# A minibinder against a Streptomyces winged helix-turn-helix regulator

The starting design was an 83-residue minibinder that laid two helices against its target, a winged helix-turn-helix transcriptional regulator from Streptomyces. All structures and effects on binding described here were computed, not measured.

Target sequence: MGDKWTVLVLGRLADQLPHRFAWIRDRVEGISEKMLTQTLRHLEEDGLISRQVYPEVPPRVEYRLTPLGETLRGPLAALRDWSTSHAAEVMAARERYAGATPRRSAP

Starting design: MKHLAKLLRYLLKESQTIYFLESLRKSVVKIKPYYIKSSINSILNGPDDSDDERQKKINDLIYYTKQFFSIIKAIDKKIKALQ

Folding the sequences together gives this model.
């Protein structure tokens, strides 16, 4: 199932800036290089991101949202901001509830 | 488009508030015409495709346009269920 990784990767690109592979990898906790490569390929195939190669030495490769990908920026950014703003509260509630965390917490 | 449709259905499944569902709906409403335009341009003005390749592009256009309509309907149904 790659949909969680897809949401997280797109969420990192929602700042509308180009980013290198390693930058994205380091900011999506737990993603393997294989999974990130596959996720970026799928996003590129559907036209949600673009891959730009700059002919430097060594070559610089960057990823960014396309105009199509930017249509998802609102909901993806809201999910990311909610998650980071409420992580401690969710973890505290989960601990009190014997490890049960409410799925799909509302923002 | 296959992965985009999967992503949209995943987001629909994971959304629990009308706020997020409305935001998702807005995105799908923008995606549909963008995809239709891009797909028509590819069919009409793209590289020389074989007849089979062109037919696949036409079939995909029909299929994914129907998928985006279906997703909008599912969002609307879920919004009504939460009201």
């Amino acid at each position: 199932m790659g949909d969680k990784w897809t949401v997280l990767v797109l969420g990192r690109l929602a700042d509308q800036l180009p980013h290198r592979f390693a930058w994205i990898r380091d900011r999506v906790e737990g993603i393997s290089e294989k999974m990130l490569t596959q996720t970026l390929r799928h996003l590129e195939e559907d036209g949600l991101i673009s891959r730009q190669v700059y002919p430097e030495v060594p070559p610089r490769v960057e990823y960014r949202l396309t105009p199509l990908g930017e249509t998802l920026r609102g909901p993806l950014a809201a999910l990311r901001d909610w998650s980071t703003s409420h992580a401690a509260e969710v973890m505290a509630a989960r601990e009190r509830y014997a490890g049960a965390t409410p799925r799909r917490s509302a923002p | 488009m296959k992965h985009l449709a999967k992503l949209l259905r995943y987001l629909l499944k994971e959304s629990q508030t009308i706020y997020f569902l409305e935001s998702l709906r807005k995105s799908v409403v923008k995606i549909k015409p963008y995809y239709i335009k891009s797909s028509i341009n590819s069919i009409l003005n793209g590289p020389d495709d074989s007849d089979d390749e062109r037919q696949k592009k036409i079939n995909d256009l029909i299929y994914y346009t129907k998928q985006f309509f279906s997703i909008i309907k599912a969002i609307d149904k879920k919004i009504k269920a939460l009201q």

The binder's N-terminus sat against the target's Asp46, which formed hydrogen bonds with the backbone of binder residues Met1, His3 and Leu4. Along helix 1, His3 rested on the target's His42 and Asp46, Leu4 on its Leu48, Leu7 on its Thr6, and Tyr10 on its Asp3 and Val7.

Helix 2 followed a largely hydrophobic stretch. The binder's Phe20 lay against target Ala78 and Leu79, its Ser23 against target Pro75, and its Ile31 and Tyr34 against target Leu68. Midway along, binder Ser27 hydrogen-bonded to the backbone of target Thr71.

## Helix 1 and the loop beyond it

When the first trial changed the binder's histidine 3 to glutamine, the prediction was looser binding. Histidine had set its ring against the target's His42 and Asp46. The variant could not be placed reliably on the target, so the contacts of glutamine were unknown. A flexible amide may have been a poor substitute for the flat ring. The starting sequence remained the working design.

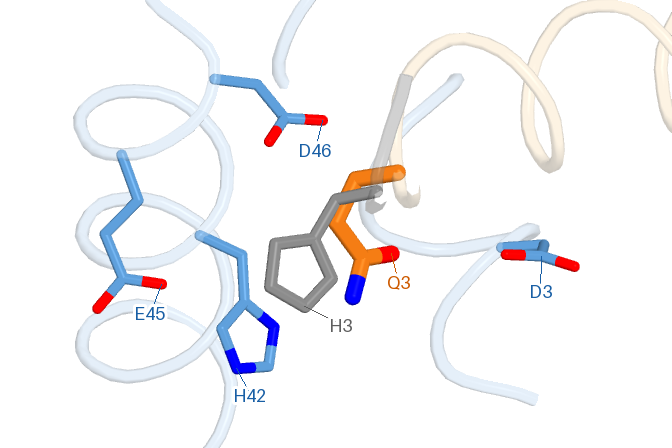
Histidine 3 to glutamine, with the old side chain in gray, the new one in orange, and target residues Asp3, His42, Glu45 and Asp46 in blue. Dashes in these pictures mark polar contacts in a single prediction; some don't hold up in repeat predictions, and the text doesn't count them.

With glutamate 14 changed to threonine, the binder was predicted to bind much as before. Neither side chain made a lasting contact with the target from this position at the end of helix 1, which probably explains why removing the charge mattered so little. The mutation was not kept.

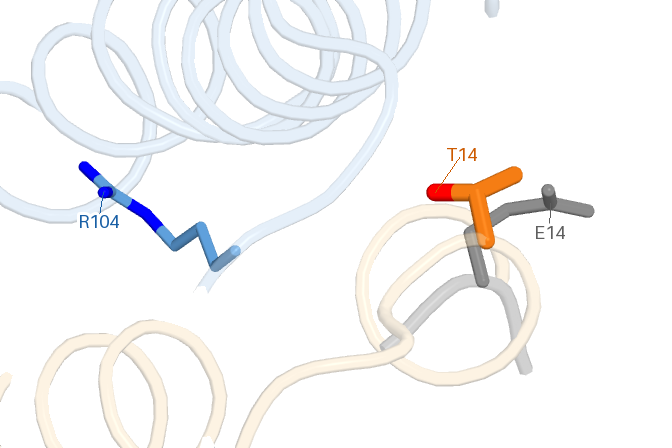
Glutamate 14 to threonine, shown with the target's Arg104.

Owing to three mutations made together, lysine 13 to tryptophan, glutamate 14 to glutamine and serine 15 to tryptophan, the modelled complex weakened. None of the original residues, which sat where helix 1 ran into the loop, had touched the target consistently, and the variant gave no dependable binding geometry. The contacts therefore did not explain the loss, and all three mutations were dropped.

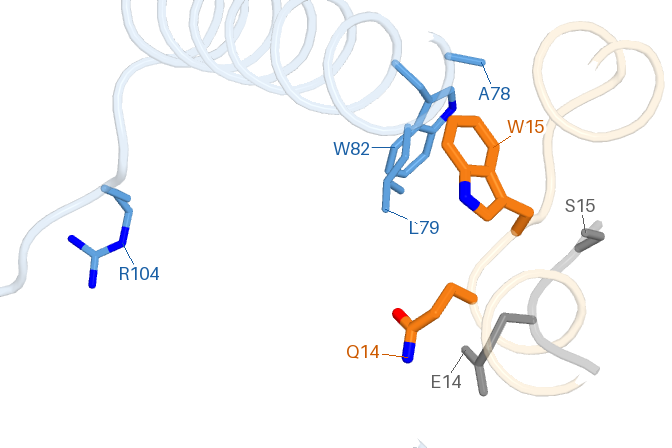
Serine 15 to tryptophan and glutamate 14 to glutamine, with target residues Ala78, Leu79, Trp82 and Arg104.

The variant combining leucine 4 to phenylalanine, serine 15 to aspartate and phenylalanine 20 to tryptophan showed reduced predicted binding. Binder Leu4 had nestled against target Leu48, and binder Phe20 against target Ala78 and Leu79, but where their replacements sat was uncertain. Larger rings may have crowded both sites, although that could not be separated from the effect of a new charge in the loop. The working design stayed as it was.

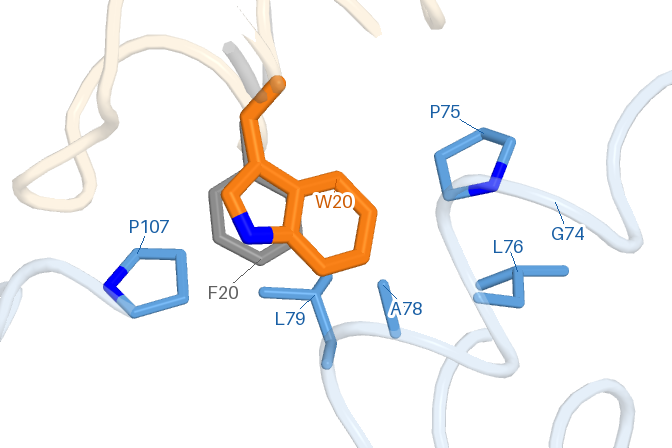
Phenylalanine 20 to tryptophan, with the variant laid onto the earlier design's pose near target residues Gly74, Pro75, Leu76, Ala78 and Leu79.

## Helix 2 and the hydrophobic stretch

Tyrosine 34 to methionine: a far better binder, by prediction. Tyrosine had reached only the target's Leu68, whereas methionine lay across its Pro67, Leu68 and Thr71. A turn away on helix 2, binder Ile31 also gained contact with target Thr71. A flexible, nonpolar side chain probably followed this surface more closely than a rigid ring could. The mutation entered the working design.

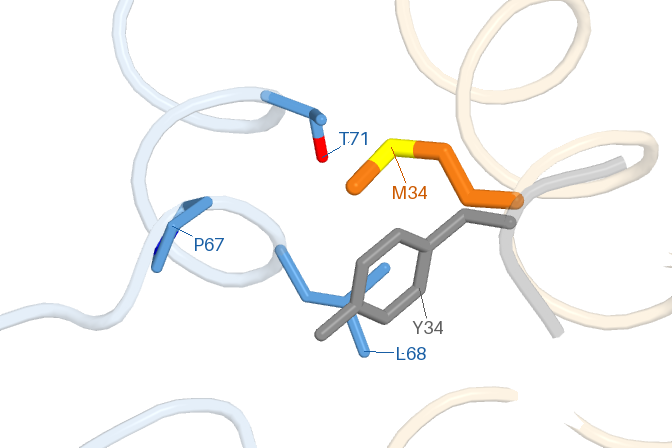
Tyrosine 34 to methionine, with the target's Pro67, Leu68 and Thr71.

When phenylalanine 20 to alanine was added, the computed binding became much tighter. The ring, near the start of helix 2, had covered target Ala78 and Leu79, while alanine only grazed Ala78. Meanwhile, the binder's Glu14 came to rest on target Leu79. One reading is that the bulky ring had acted as a wedge, and removing it let neighbouring parts of the binder settle. Ala20 was carried forward with Met34.

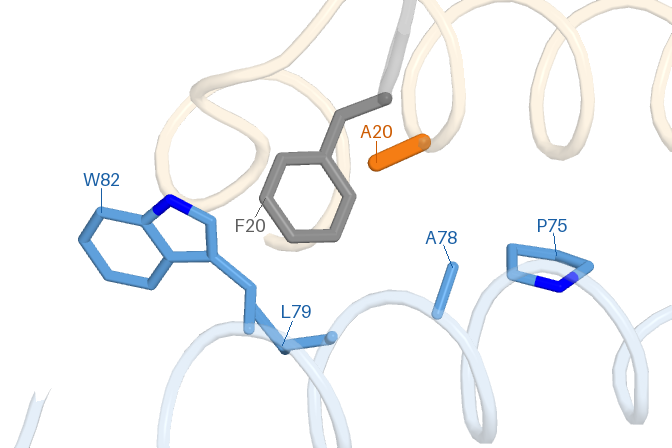
Phenylalanine 20 to alanine, with target residues Pro75, Ala78, Leu79 and Trp82.

With serine 27 changed to leucine, the binder was predicted to engage the target far less readily. Serine had tucked against target Pro75 and hydrogen-bonded to the backbone of target Thr71. Leucine turned up instead against the target's Ala78 and Leu79, with the binder in a different pose. That suggested there was too little room for leucine where the helices came together. The working design kept serine.

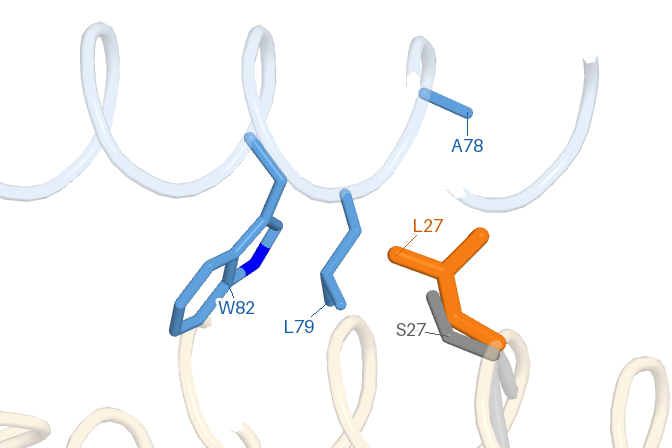
Serine 27 to leucine, with the old binder laid onto the new pose beside target residues Ala78, Leu79 and Trp82.

Owing to the mutation of isoleucine 31 to asparagine, the predicted complex weakened sharply. Isoleucine had packed against the target's Leu68 and Thr71. Asparagine still met Leu68 and formed a hydrogen bond to Thr71, while binder Met34 lost its contact with that threonine. The new bond apparently did not compensate for putting a polar amide beside a leucine, and the mutation was discarded.

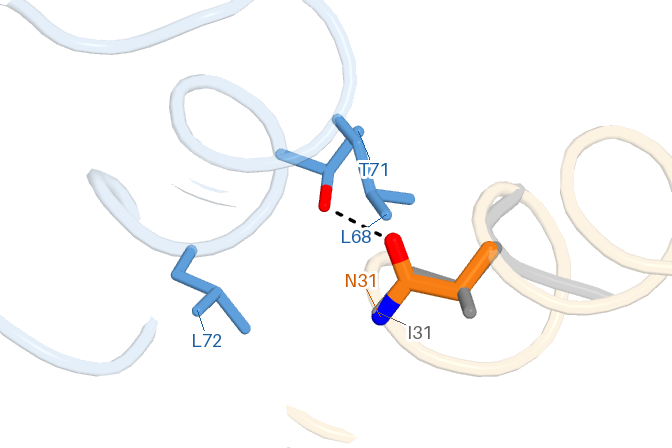
Isoleucine 31 to asparagine, with the target's Leu68, Thr71 and Leu72.

## Helix 1 and the target's N-terminal region

The lysine 6 to asparagine variant showed essentially unchanged binding in the prediction. Lysine had leaned from helix 1 onto target Asp3, and asparagine touched target Met1 instead. The lysine had formed no salt bridge with the aspartate, which may be why its charge was not missed. Lysine stayed in the working design.

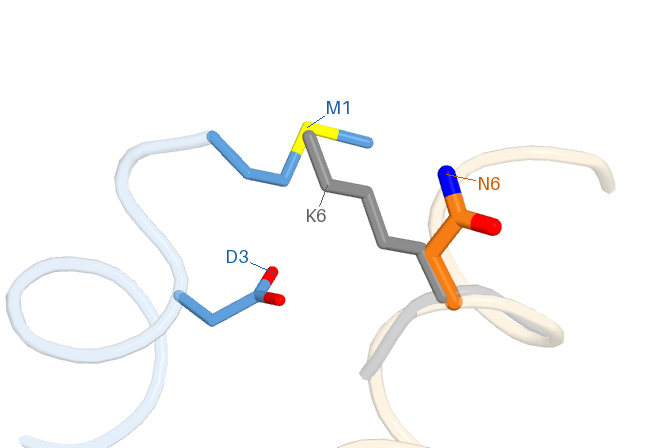
Lysine 6 to asparagine, with the target's Met1 and Asp3.

Leucine 7 to lysine, threonine 17 to arginine and alanine 20 to glutamate: a far worse predicted binder. In the working design, Leu7 had rested on target Thr6, Thr17 in the loop had met target Trp82, and Ala20 had brushed target Ala78. No trustworthy pose emerged for the variant. Each mutation put a charge at an uncharged contact, where shedding water would probably be costly, but none could be blamed individually. The set was rejected.

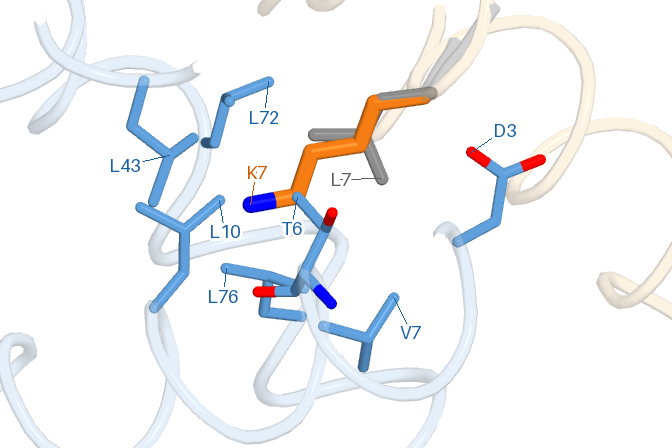
Leucine 7 to lysine, with the variant laid onto the earlier design's pose among target residues including Thr6, Val7, Leu10, Leu43, Leu72 and Leu76.

When tyrosine 10 to asparagine was introduced, the modelled binding became much looser. In the working design, the ring had spanned the target's Asp3, Lys4 and Val7. Asparagine reached only Asp3, and over on helix 2, binder Ser23 lost contact with target Pro75. The broad aromatic side chain seemed both to cover this patch and to help seat the binder, and it was retained.

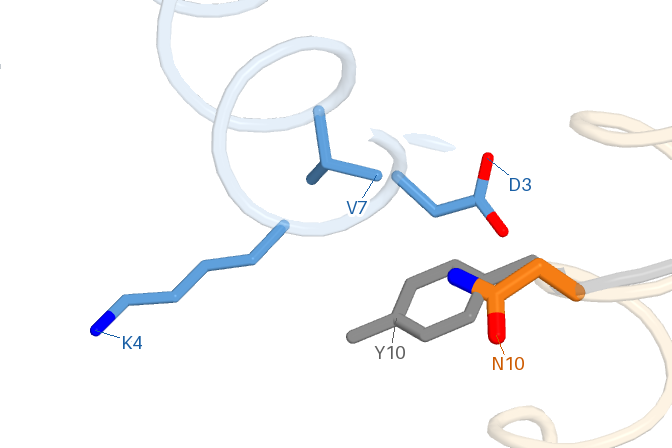
Tyrosine 10 to asparagine, with target residues Asp3, Lys4 and Val7.

## Contacts along both helices

With lysine 30 changed to isoleucine, the binder was expected to bind about as well as before. Either side chain only skimmed target Thr71 from helix 2. Binder Met34 lost its contact with that threonine at no evident cost, suggesting that the same loss had not been the main problem with asparagine at position 31. The mutation was not taken up.

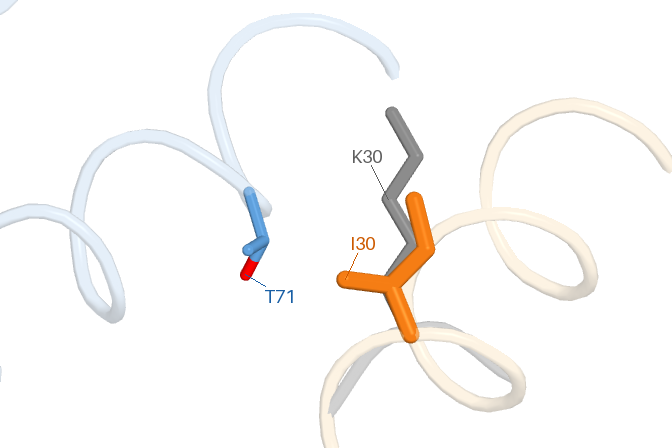
Lysine 30 to isoleucine, with the target's Thr71.

Owing to the combination of lysine 6 to arginine, serine 23 to valine and lysine 32 to isoleucine, the predicted complex strengthened. Arginine kept the contact with target Asp3 and added a salt bridge to it. Serine had touched target Pro75 and hydrogen-bonded to the backbone of target Gly74; valine gave up that bond and packed against both. Position 32 made no consistent target contact before or after, and binder Tyr19 lost its contact with target Ala78.

Either the charge pair or a nonpolar side chain over the glycine and proline could have accounted for the gain, but neither was tested alone. All three mutations joined the working design.

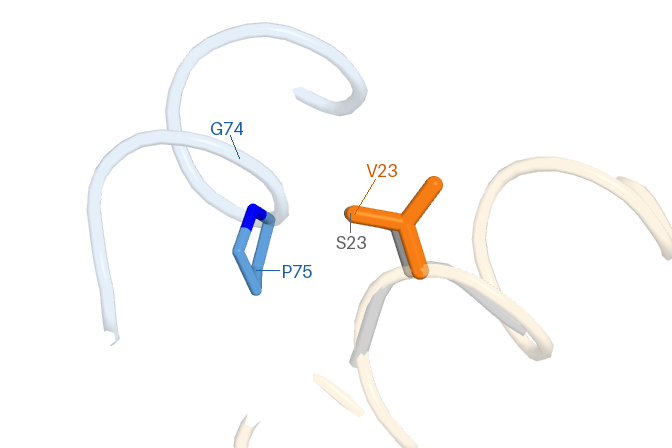
Serine 23 to valine, with the target's Gly74 and Pro75.

The histidine 3 to serine variant showed reduced computed binding. Serine preserved the backbone hydrogen bond to target Asp46 but lost the ring's packing against target His42 and Asp46. Together with the earlier glutamine result, this implied that the histidine side chain contributed something beyond the backbone bond. Histidine was kept.

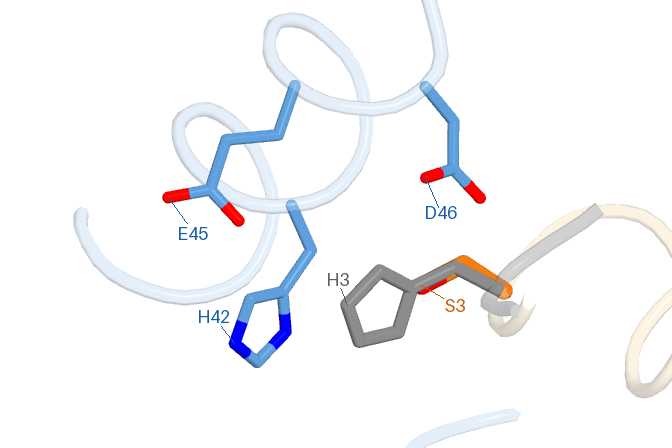
Histidine 3 to serine, with target residues His42, Glu45 and Asp46.

Isoleucine 31 to serine: a worse binder, as modelled. Serine scarcely reached the target's Leu68 and Thr71, against which isoleucine had packed. Both polar replacements at this position had now fared poorly, pointing to a need for hydrophobic bulk. The working design kept isoleucine.

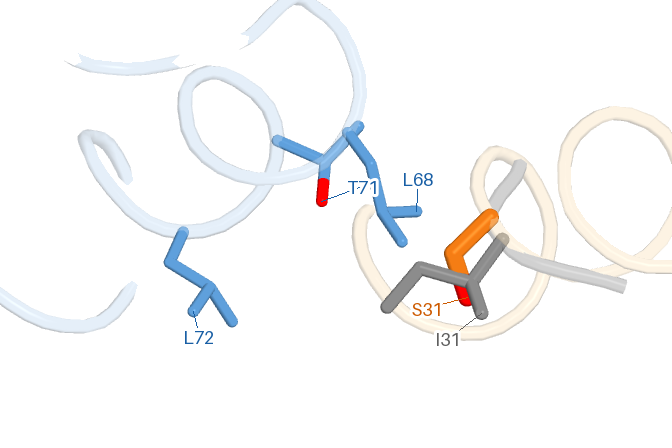
Isoleucine 31 to serine, with the target's Leu68, Thr71 and Leu72.

When serine 27 to alanine was introduced, predicted binding held roughly steady. Alanine kept the contact with target Pro75 but lost the hydrogen bond to the backbone of target Thr71. That bond therefore looked dispensable, and size became the likelier explanation for the earlier leucine result. With no clear gain, serine stayed.

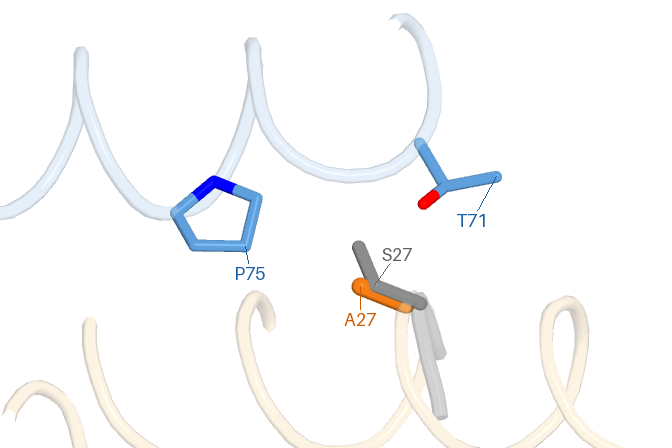
Serine 27 to alanine, with the target's Thr71 and Pro75.

## The whole interface

The best design overall was the one from the thirteenth trial, and it was predicted to bind far better than the start, with a confidently modelled interface. It carried lysine 6 to arginine, phenylalanine 20 to alanine, serine 23 to valine, lysine 32 to isoleucine and tyrosine 34 to methionine.

Final design: MKHLARLLRYLLKESQTIYALEVLRKSVVKIIPMYIKSSINSILNGPDDSDDERQKKINDLIYYTKQFFSIIKAIDKKIKALQ

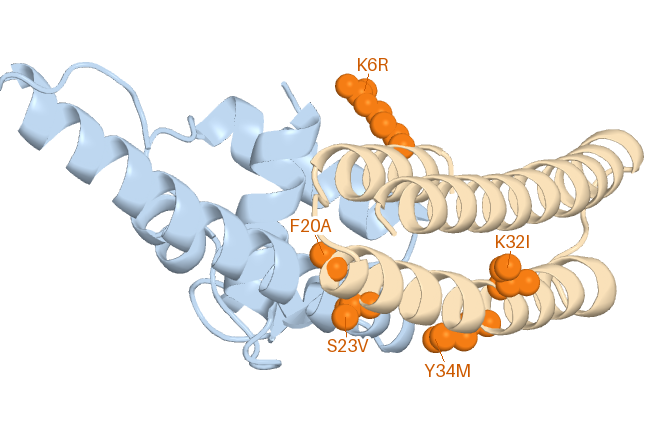
The whole final complex, with the target in pale blue, the binder in pale orange, and the side chains that differ from the start as orange spheres.

On helix 1, the predictions favored histidine at position 3 against the target's His42 and Asp46, and a broad ring such as tyrosine at 10 over its Asp3 and Val7. The best design also held target Asp46 with its N-terminal backbone and kept leucines at 4 and 7, which were only ever changed alongside other residues. Arginine at 6 paired with target Asp3, though its benefit was not isolated.

On helix 2, the predictions favored side chains sized to the target's hydrophobic stretch. That meant alanine at 20 near target Ala78, serine or alanine at 27 beside target Pro75, and the larger, nonpolar isoleucine at 31 and methionine at 34 over target Leu68 and Thr71. Valine at 23 covered target Gly74 and Pro75 as part of a favorable combination.

They argued against bulk at binder positions 20 and 27, small polar residues at 10 and 31, and giving up the histidine at 3. More tentatively, they disfavored introducing charges together at 7, 17 and 20. Against this target, a close nonpolar fit generally appeared to count for more than an extra side-chain hydrogen bond.